# Shaping a nanobody against a DUF424 protein

Our target was a DUF424 domain-containing protein from unclassified Candidatus Micrarchaeota.

Target sequence: MFCRVHERFEADGSVTRVAAVCDAKLLGKKFESGGRVLDLKVHRSFYEGKRASAKEVLELLGGCKSANLVGEKAVACGKKAFGRAPSYKIKGVPVLLVFKA

Starting nanobody, numbered sequentially along the chain: QWQLVESGGGLVQAGGSLRLSCTASGFTLSTYHMGWYRQTAGNEREWVAFIANDGGTDYADSVKGRFTISRDNAKNTVYLQMNSLKPEDTAVYYCATYRLPSGGGGEFGNYWGQGTPVTVSS

A model of the two together, with the target as the first chain:
């Protein structure tokens, strides 16, 4: 998998860490179905920070309140770390969207 | 600018039904994934339901089979139909957008409504 952490500055001056995690085989691909688009070619840099194992991803997610996870391996890590969260599939690719407020 | 307004909350007896509405202004709701969350005092907001911009849905296990999320793009509105209500469904209900970040994939939007209170009496 590839992963990257982004920082979102909140209005109260706090910082929320957002994890972006993607299965390595999906980077550089684009998926379209209906009105939904998942473009991992245009958005490659959002996910591609460092290569990480499932153990390393789980450790990273423990420090994040928000996550965007793409692919079967990434979503499995997200479910372990956060439990139930909004999910969908596009062309068989699962996406998990974690937002804790 | 951008605004979400929830409505349809109130007091209902256990086993009853309510339909919540969330109307967007300042943006076109159909281009976003949308969700419902709920919050009790002293707790974080709990995810309840999700609808993708193409109409795909997902639900929290505690509400699956009882709640239905839908949207009417012509009215710029998302709905939450709540059936077989239980006292534990008592909360303030919020709708939210899920927008992708510009320049990167998948980061959530953080636009929230003001909330609509729901009380389920036993």
């Amino acid at each position: 998998m590839f992963c990257r952490v982004h920082e979102r500055f909140e209005a109260d001056g706090s910082v929320t860490r957002v994890a972006a995690v993607c299965d390595a085989k999906l980077l550089g691909k684009k998926f379209e179905s209906g009105g939904r688009v998942l473009d991992l070619k245009v958005h490659r840099s959002f996910y591609e920070g460092k290569r990480a194992s499932a153990k390393e991803v789980l450790e990273l997610l423990g420090g994040c309140k928000s996550a965007n996870l793409v692919g079967e391996k990434a979503v499995a890590c997200g479910k372990k770390a956060f439990g139930r969260a909004p999910s969908y599939k596009i062309k068989g690719v699962p996406v998990l969207l974690v937002f804790k407020a | 600018q951008w605004q979400l307004v929830e409505s349809g909350g109130g007091l209902v007896q256990a086993g009853g039904s309510l339909r919540l509405s969330c109307t967007a202004s300042g943006f076109t709701l159909s281009t976003y994934h949308m969700g419902w969350y709920r919050q009790t005092a002293g707790n974080e907001r709990e995810w309840v339901a999700f609808i993708a911009n193409d109409g795909g849905t997902d639900y929290a296990d505690s509400v699956k089979g009882r709640f239905t999320i839908s949207r009417d793009n012509a009215k710029n509105t998302v709905y939450l139909q709540m059936n077989s209500l239980k006292p534990e469904d008592t909360a303030v209900y919020y709708c939210a957008t899920y927008r992708l970040p510009s320049g990167g994939g998948g980061e959530f939007g953080n636009y929230w409504g003001q909330g609509t209170p729901v009380t389920v009496s036993s």

All structures and binding effects here were predicted by computation, and none was measured.

## Step 1

We began in the binder's CDR2 with phenylalanine 50 to leucine, a change predicted to reduce affinity. Neither design had a reliable pose to explain why. The starting design remained our template, the best so far.

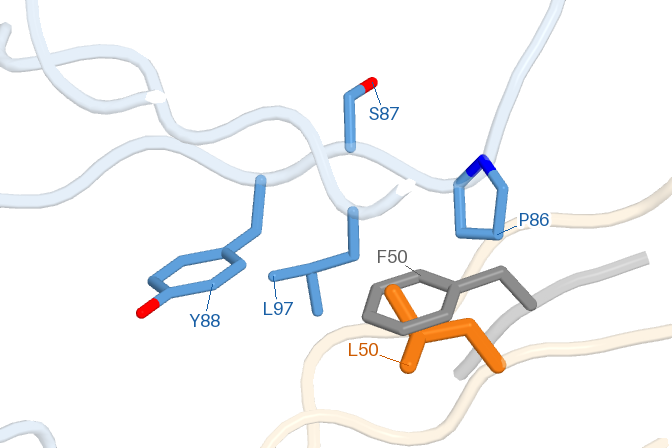
Phenylalanine 50 to leucine, old side chain gray and new orange, with target Pro86, Tyr88 and Leu97 in blue. Only one of the repeated predictions is pictured each time, with dashes for its possible hydrogen bonds; a bond that most other predictions lack is treated as absent in the text.

## Step 2

The CDR3 variant with phenylalanine 108 to lysine and asparagine 110 to proline was predicted to engage the target more strongly, and became the template. A defined pose emerged: Lys108 lay against target His6 and hydrogen-bonded to the Glu7 backbone, while Pro110 rested on target Phe99. Proline may have stiffened the loop, but neither change could be credited alone.

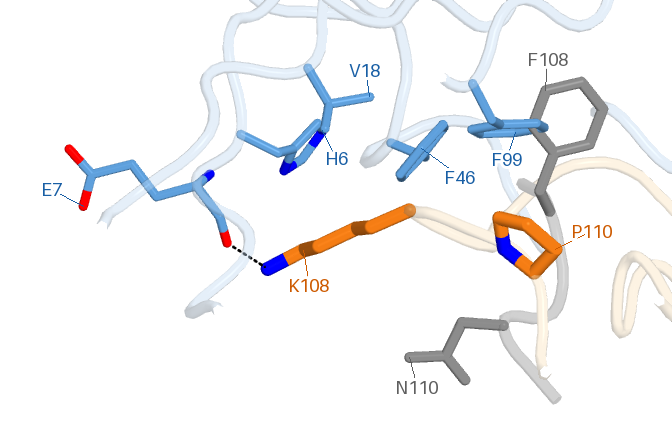
Phenylalanine 108 to lysine and asparagine 110 to proline near target His6, Glu7 and Phe99, with the old binder superimposed on the new pose.

## Step 3

With phenylalanine 50 to methionine and tyrosine 98 to arginine in place, the binder fell far below the template in predicted binding. The original rings had together covered target Pro86, Tyr88, Leu97 and Phe99; now no convincing pose remained. Arginine's charge probably suited that nonpolar patch poorly.

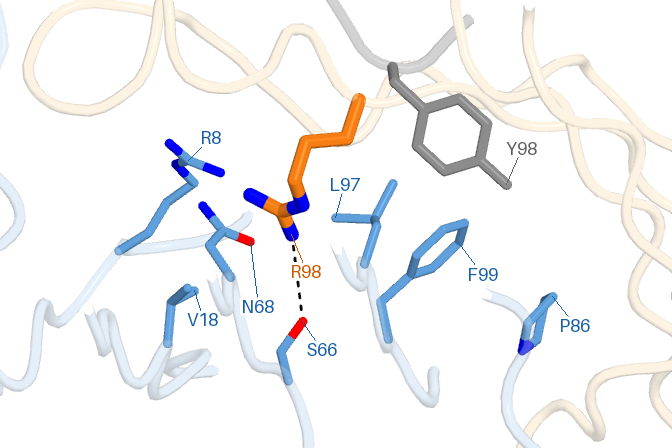
Tyrosine 98 to arginine near target Pro86, Leu97 and Phe99.

## Step 4

Aspartate 58 to asparagine, in CDR2, was a strongly affinity-reducing change in the prediction. Asp58 had formed a salt bridge with target Arg84, and the neutral amide left the pose uncertain. This particular template apparently relied on that pairing.

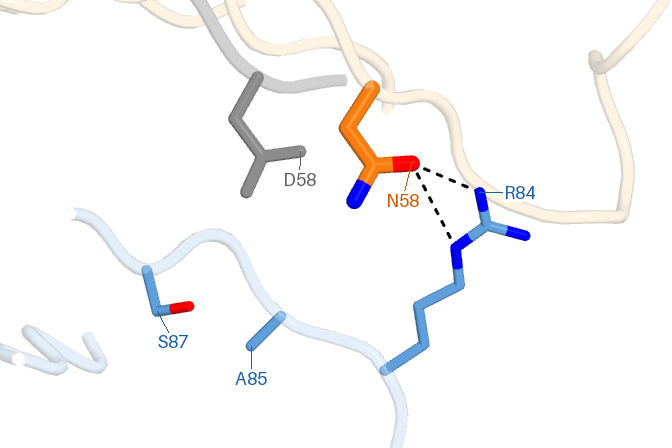
Aspartate 58 to asparagine near target Arg84 and Ser87.

## Step 5

The lysine 108 to leucine variant engaged the target more strongly in the model, and was carried forward. Leucine gave up the bond to target Glu7 but nestled against His6, Val18 and Phe46, its backbone bonding to Arg8. A hydrophobic side chain seemed to fit better here. Binder Lys64 also moved away from the similarly charged target Arg84.

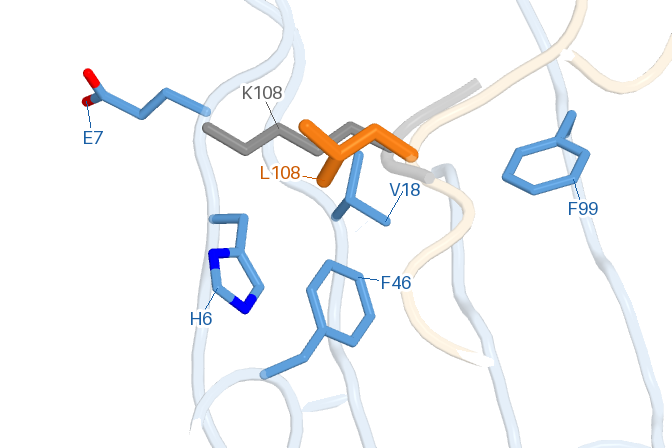
Lysine 108 to leucine near target His6, Val18 and Phe46.

## Step 6

With phenylalanine 50 to histidine, the binder was predicted to underperform the template. Both rings touched target Pro86, and binder Gly104 even gained hydrogen bonds to target Tyr47 and Asn68. Perhaps the more polar ring, or binder Lys64 returning toward target Arg84, outweighed those gains.

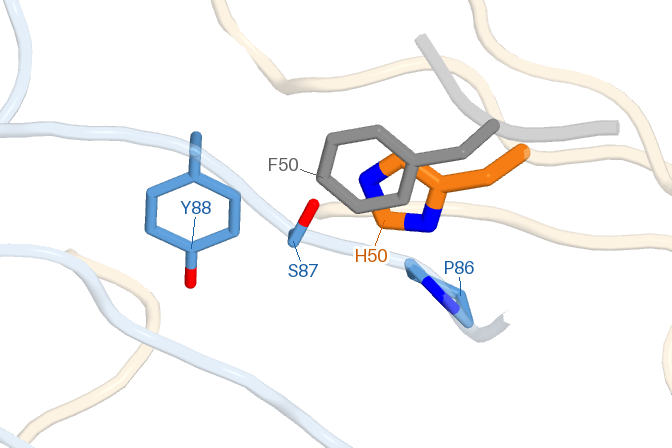
Phenylalanine 50 to histidine near target Pro86 and Tyr88.

## Step 7

Together, glycine 56 to aspartate and glycine 106 to valine reduced computed affinity. In CDR2, Asp56 turned a glancing contact with target Arg36 into a salt bridge. In CDR3, Val106 leaned on target His43, Phe46 and Tyr47. The likely costs were losing glycine's backbone bond to Tyr47 and bringing binder Lys64 near target Arg84.

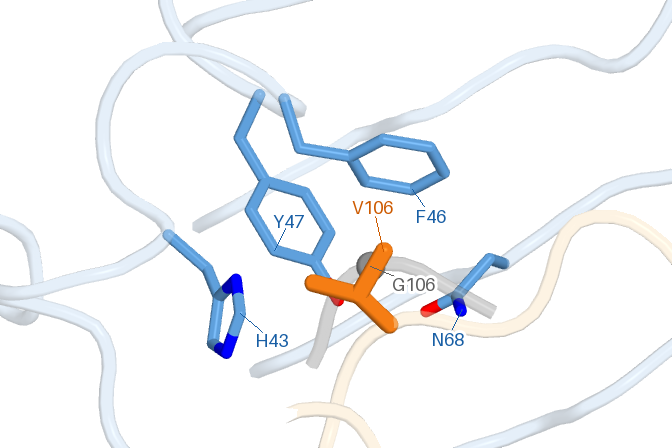
Glycine 106 to valine near target His43, Phe46 and Tyr47.

## Step 8

The glycine 106 to serine variant was expected to bind less strongly than the template. Serine lost the bond to target Tyr47 and found no lasting partner, although binder Leu100 and Pro101 reached target Leu97 and His43. Even a small side chain apparently rearranged the loop.

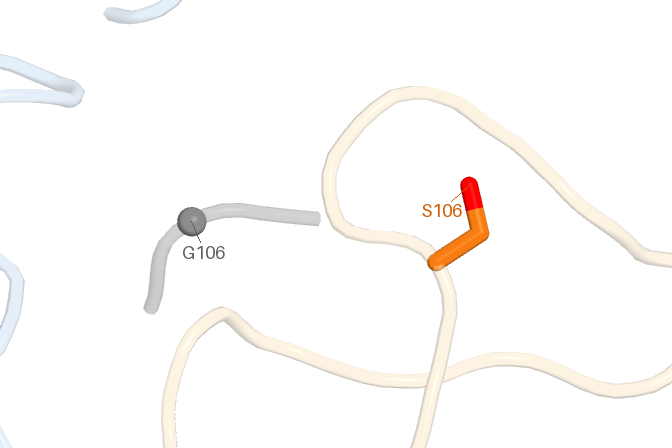
Glycine 106 to serine, with the old binder superimposed on the new pose and no target residue near enough to draw.

## Step 9

With glycine 106 to valine alone, the modelled binder again underperformed the template. Valine touched target His43 and Phe46, but the Tyr47 bond disappeared, and binder Lys64 approached target Arg84. Every replacement of Gly106 had lost that bond, suggesting that it needed glycine's backbone freedom.

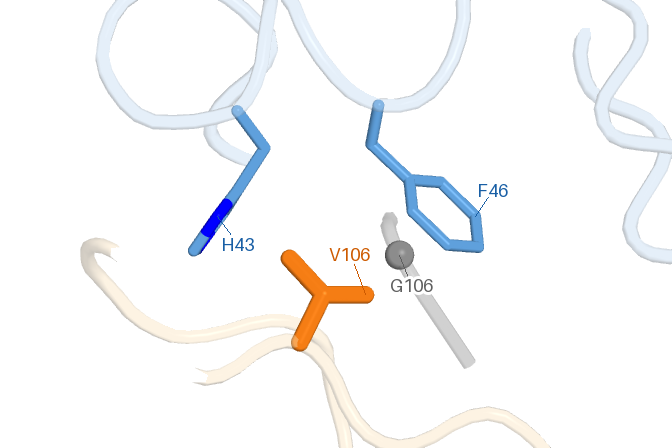
Glycine 106 to valine near target His43 and Phe46, with the old binder superimposed on the new pose.

## Step 10

Asparagine 53 to serine, in CDR2, was predicted to lower affinity. Both side chains hydrogen-bonded to the backbone of target Gly35, so the local contacts explained little. Binder Lys64 again neared target Arg84, possibly adding repulsion.

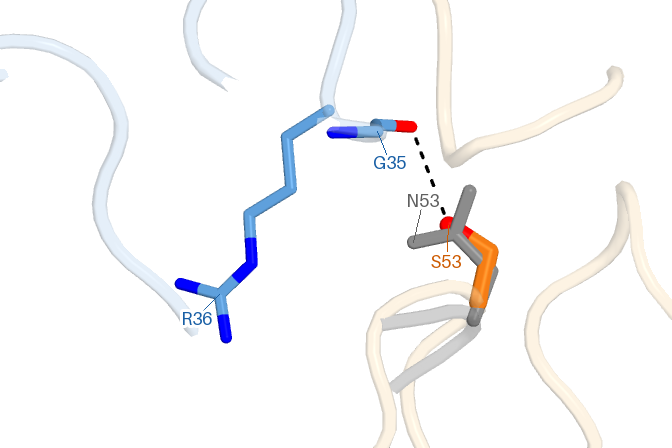
Asparagine 53 to serine near target Gly35 and Arg36.

## Step 11

The tyrosine 98 to tryptophan variant was computed to engage the target more strongly, and became the template. The larger ring kept target Leu97 and exchanged Phe99 for Pro86, perhaps reseating CDR3. Binder Gly104 and Glu107 gained hydrogen bonds to target Asp39 and Asn68, while binder Leu108 lost its bond to target Arg8. Binder Asn53 shifted from target Gly35 to Arg36.

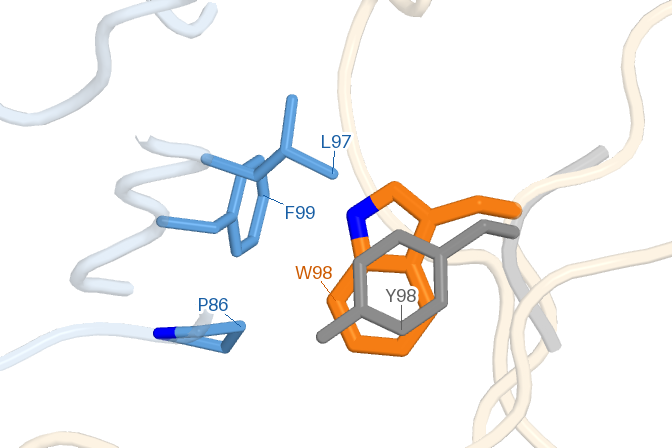
Tyrosine 98 to tryptophan near target Pro86, Leu97 and Phe99.

## Step 12

With leucine 108 to phenylalanine and proline 110 to valine, predicted binding trailed the template's by a wide margin. Phe108 kept target Phe46 but traded His6 and Arg8 for Val18 and Asn68. Val110 kept target Phe99 but lost the backbone bond to Arg8. Binder Arg45 and Gly104 also lost backbone bonds, suggesting a broader displacement.

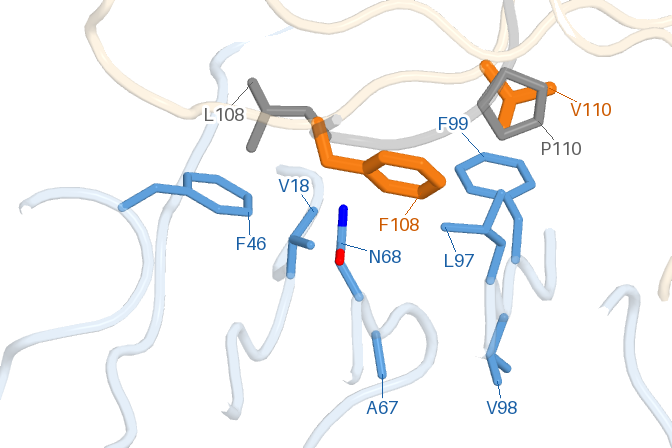
Leucine 108 to phenylalanine and proline 110 to valine near target Val18, Phe46 and Phe99.

## Step 13

Histidine 33 to glutamate, in CDR1, sharply reduced predicted affinity. Histidine had rested against target Tyr88, and the variant could not be placed reliably. A carboxylate was presumably a poor substitute for ring-to-ring contact.

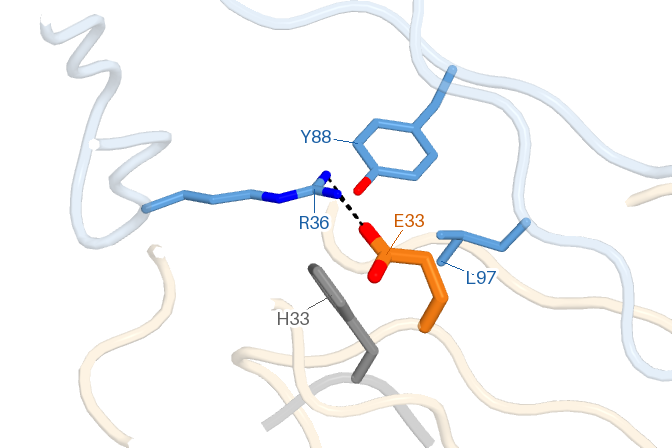
Histidine 33 to glutamate near target Arg36, Tyr88 and Leu97.

## Step 14

The variant with asparagine 53 to aspartate and glutamate 107 to glutamine bound far less strongly than the template in the model, with no settled pose. Asn53 had touched target Arg36, and Glu107 had bonded to target Asn68 through both backbone and side chain. Both changes preserved shape, so charge or hydrogen bonding probably mattered at one site or both.

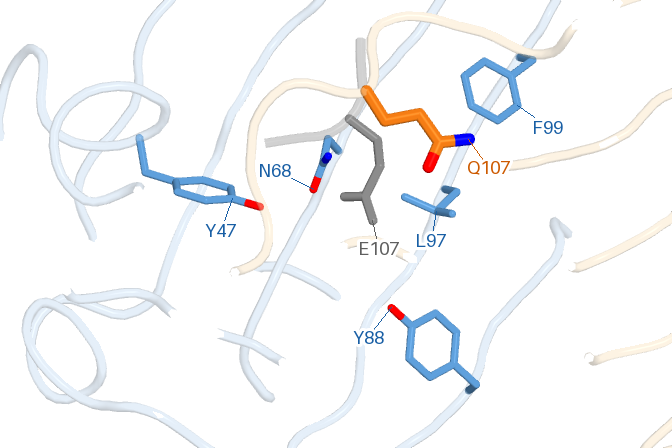
Glutamate 107 to glutamine near target Tyr47 and Asn68.

## Step 15

With proline 110 to glutamate and tyrosine 111 to glutamine, the binder was predicted to fall far short of the template. Pro110 had held target Phe99 and Arg8, and Tyr111 had lain against that arginine. The pose became uncertain, perhaps because flexible polar chains could not replace those rings.

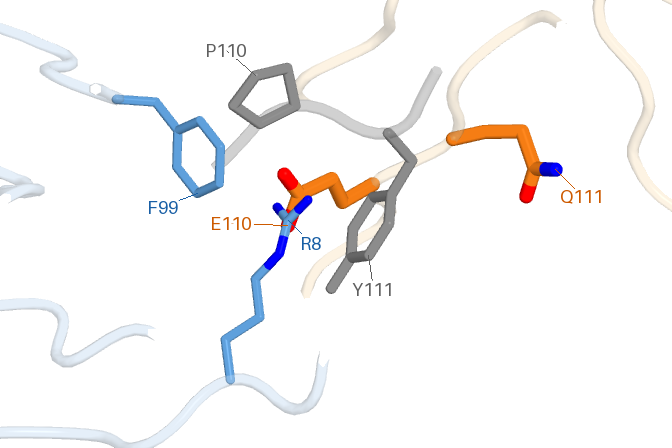
Proline 110 to glutamate and tyrosine 111 to glutamine near target Arg8 and Phe99, with the variant superimposed on the earlier pose.

## Step 16

Histidine 33 to valine with leucine 108 to aspartate greatly reduced computed affinity, leaving no dependable pose. His33 had met target Tyr88, while Leu108 had sat among target His6, Arg8 and Phe46. Burying aspartate there was probably costly, though losing the histidine may also have contributed.

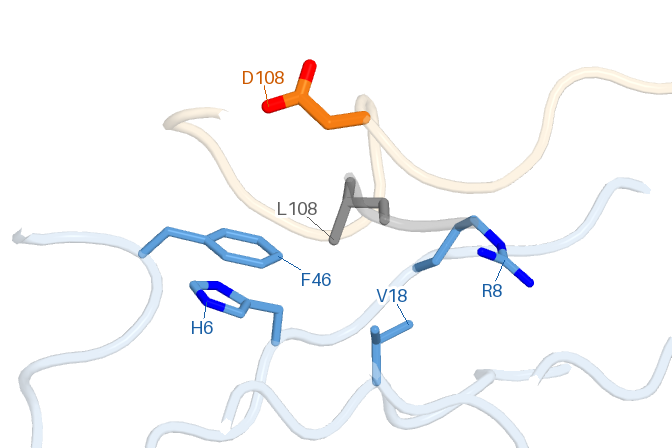
Leucine 108 to aspartate near target His6, Arg8, Val18 and Phe46.

## Step 17

The variant with leucine 108 to tryptophan and proline 110 to asparagine was predicted to engage far more weakly than the template. Tryptophan added target Glu7 and Val18 to leucine's contacts. Asn110 retained target Phe99 but lost the Arg8 bond. In the binder's framework, Glu44 lost its salt bridge to target Lys65, and Arg45 its backbone bond to target Ala101. Extra packing apparently could not repay those losses.

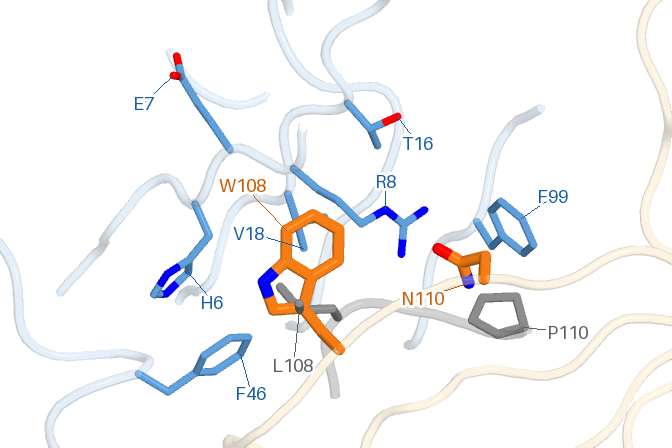
Leucine 108 to tryptophan and proline 110 to asparagine near target His6, Arg8, Phe46 and Phe99.

## Step 18

With aspartate 58 to asparagine and tyrosine 59 to tryptophan, the binder outperformed the template in predicted binding and replaced it. Asn58 gave up the salt bridge to target Arg84, kept a hydrogen bond to Ser87 and added one to that residue's backbone. Trp59 retained tyrosine's backbone bond to target Arg84.

Recall that Asn58 had fared badly in step 4. Either Trp59 or the intervening template changes could have made the difference.

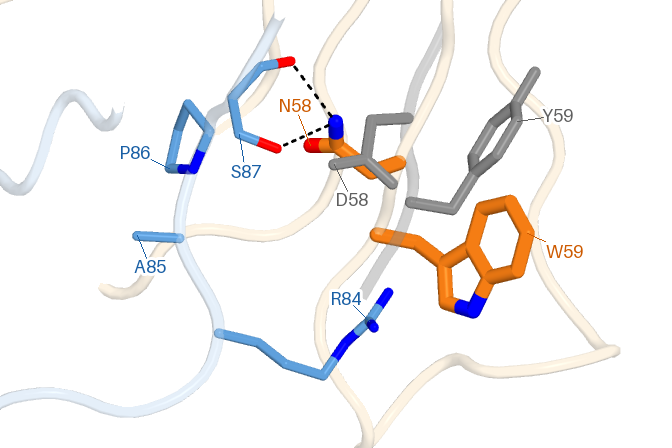
Aspartate 58 to asparagine and tyrosine 59 to tryptophan near target Arg84 and Ser87.

## Step 19

Tryptophan 98 to tyrosine with glutamate 107 to tyrosine lowered modelled affinity steeply, so the template stood. Tyr98 still touched target Pro86 and Leu97. Tyr107 reached target Leu97 but lost the side-chain bond to Asn68. Binder Gly104 and Tyr111 let go of target Asp39 and Arg8, suggesting a disturbance along CDR3.

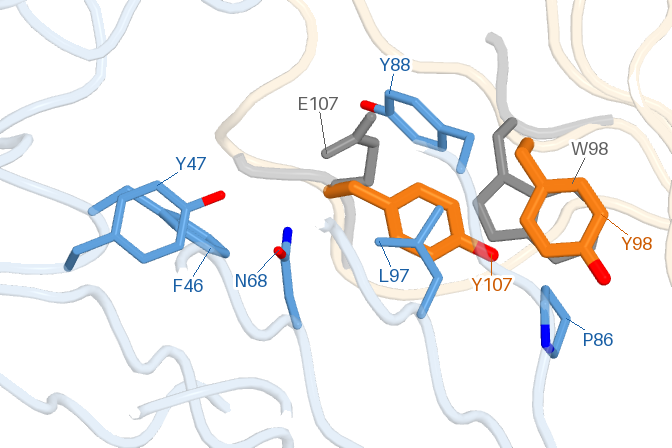
Tryptophan 98 to tyrosine and glutamate 107 to tyrosine near target Asn68, Pro86 and Leu97.

## What this target wanted

The best design came from step 18: QWQLVESGGGLVQAGGSLRLSCTASGFTLSTYHMGWYRQTAGNEREWVAFIANDGGTNWADSVKGRFTISRDNAKNTVYLQMNSLKPEDTAVYYCATWRLPSGGGGELGPYWGQGTPVTVSS

It carried Asn58, Trp59, Trp98, Leu108 and Pro110, and was predicted to bind far better than the start, with a confidently modelled interface.

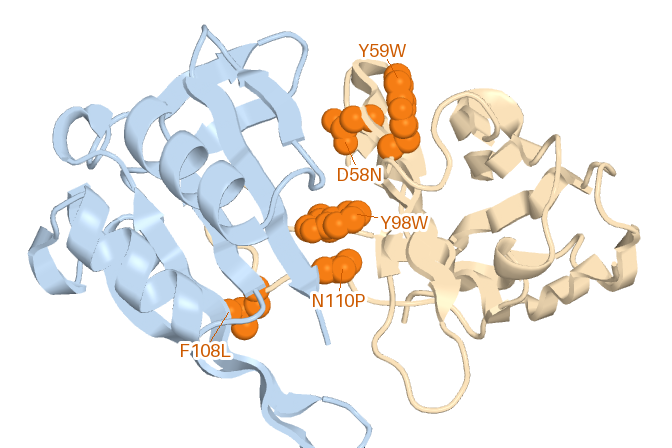
The final complex, target pale blue and binder pale orange, with side chains that differ from the start as orange spheres.

The predictions favored fitted nonpolar contacts in CDR3: tryptophan at 98 against target Pro86 and Leu97, leucine at 108 among target His6, Arg8, Val18 and Phe46, and proline at 110 on target Phe99. Between them, they favored glycine at 106 and glutamate at 107, bonding to target Tyr47 and Asn68.

Elsewhere on the binder, they favored rings at His33 and Phe50, facing target Tyr88 and Pro86, and retaining Asn53 beside target Arg36. An amide at 58, bonding to target Ser87, was favored only alongside Trp59 on the later template.

They argued against new charges at binder positions 33 and 98, side chains at 106, and placing Lys64 near target Arg84. Variants with aspartate or bulky aromatics at binder position 108 also fared poorly, although these, like arginine at 98, were never isolated. Added contacts often failed to improve predicted binding when existing backbone bonds were lost.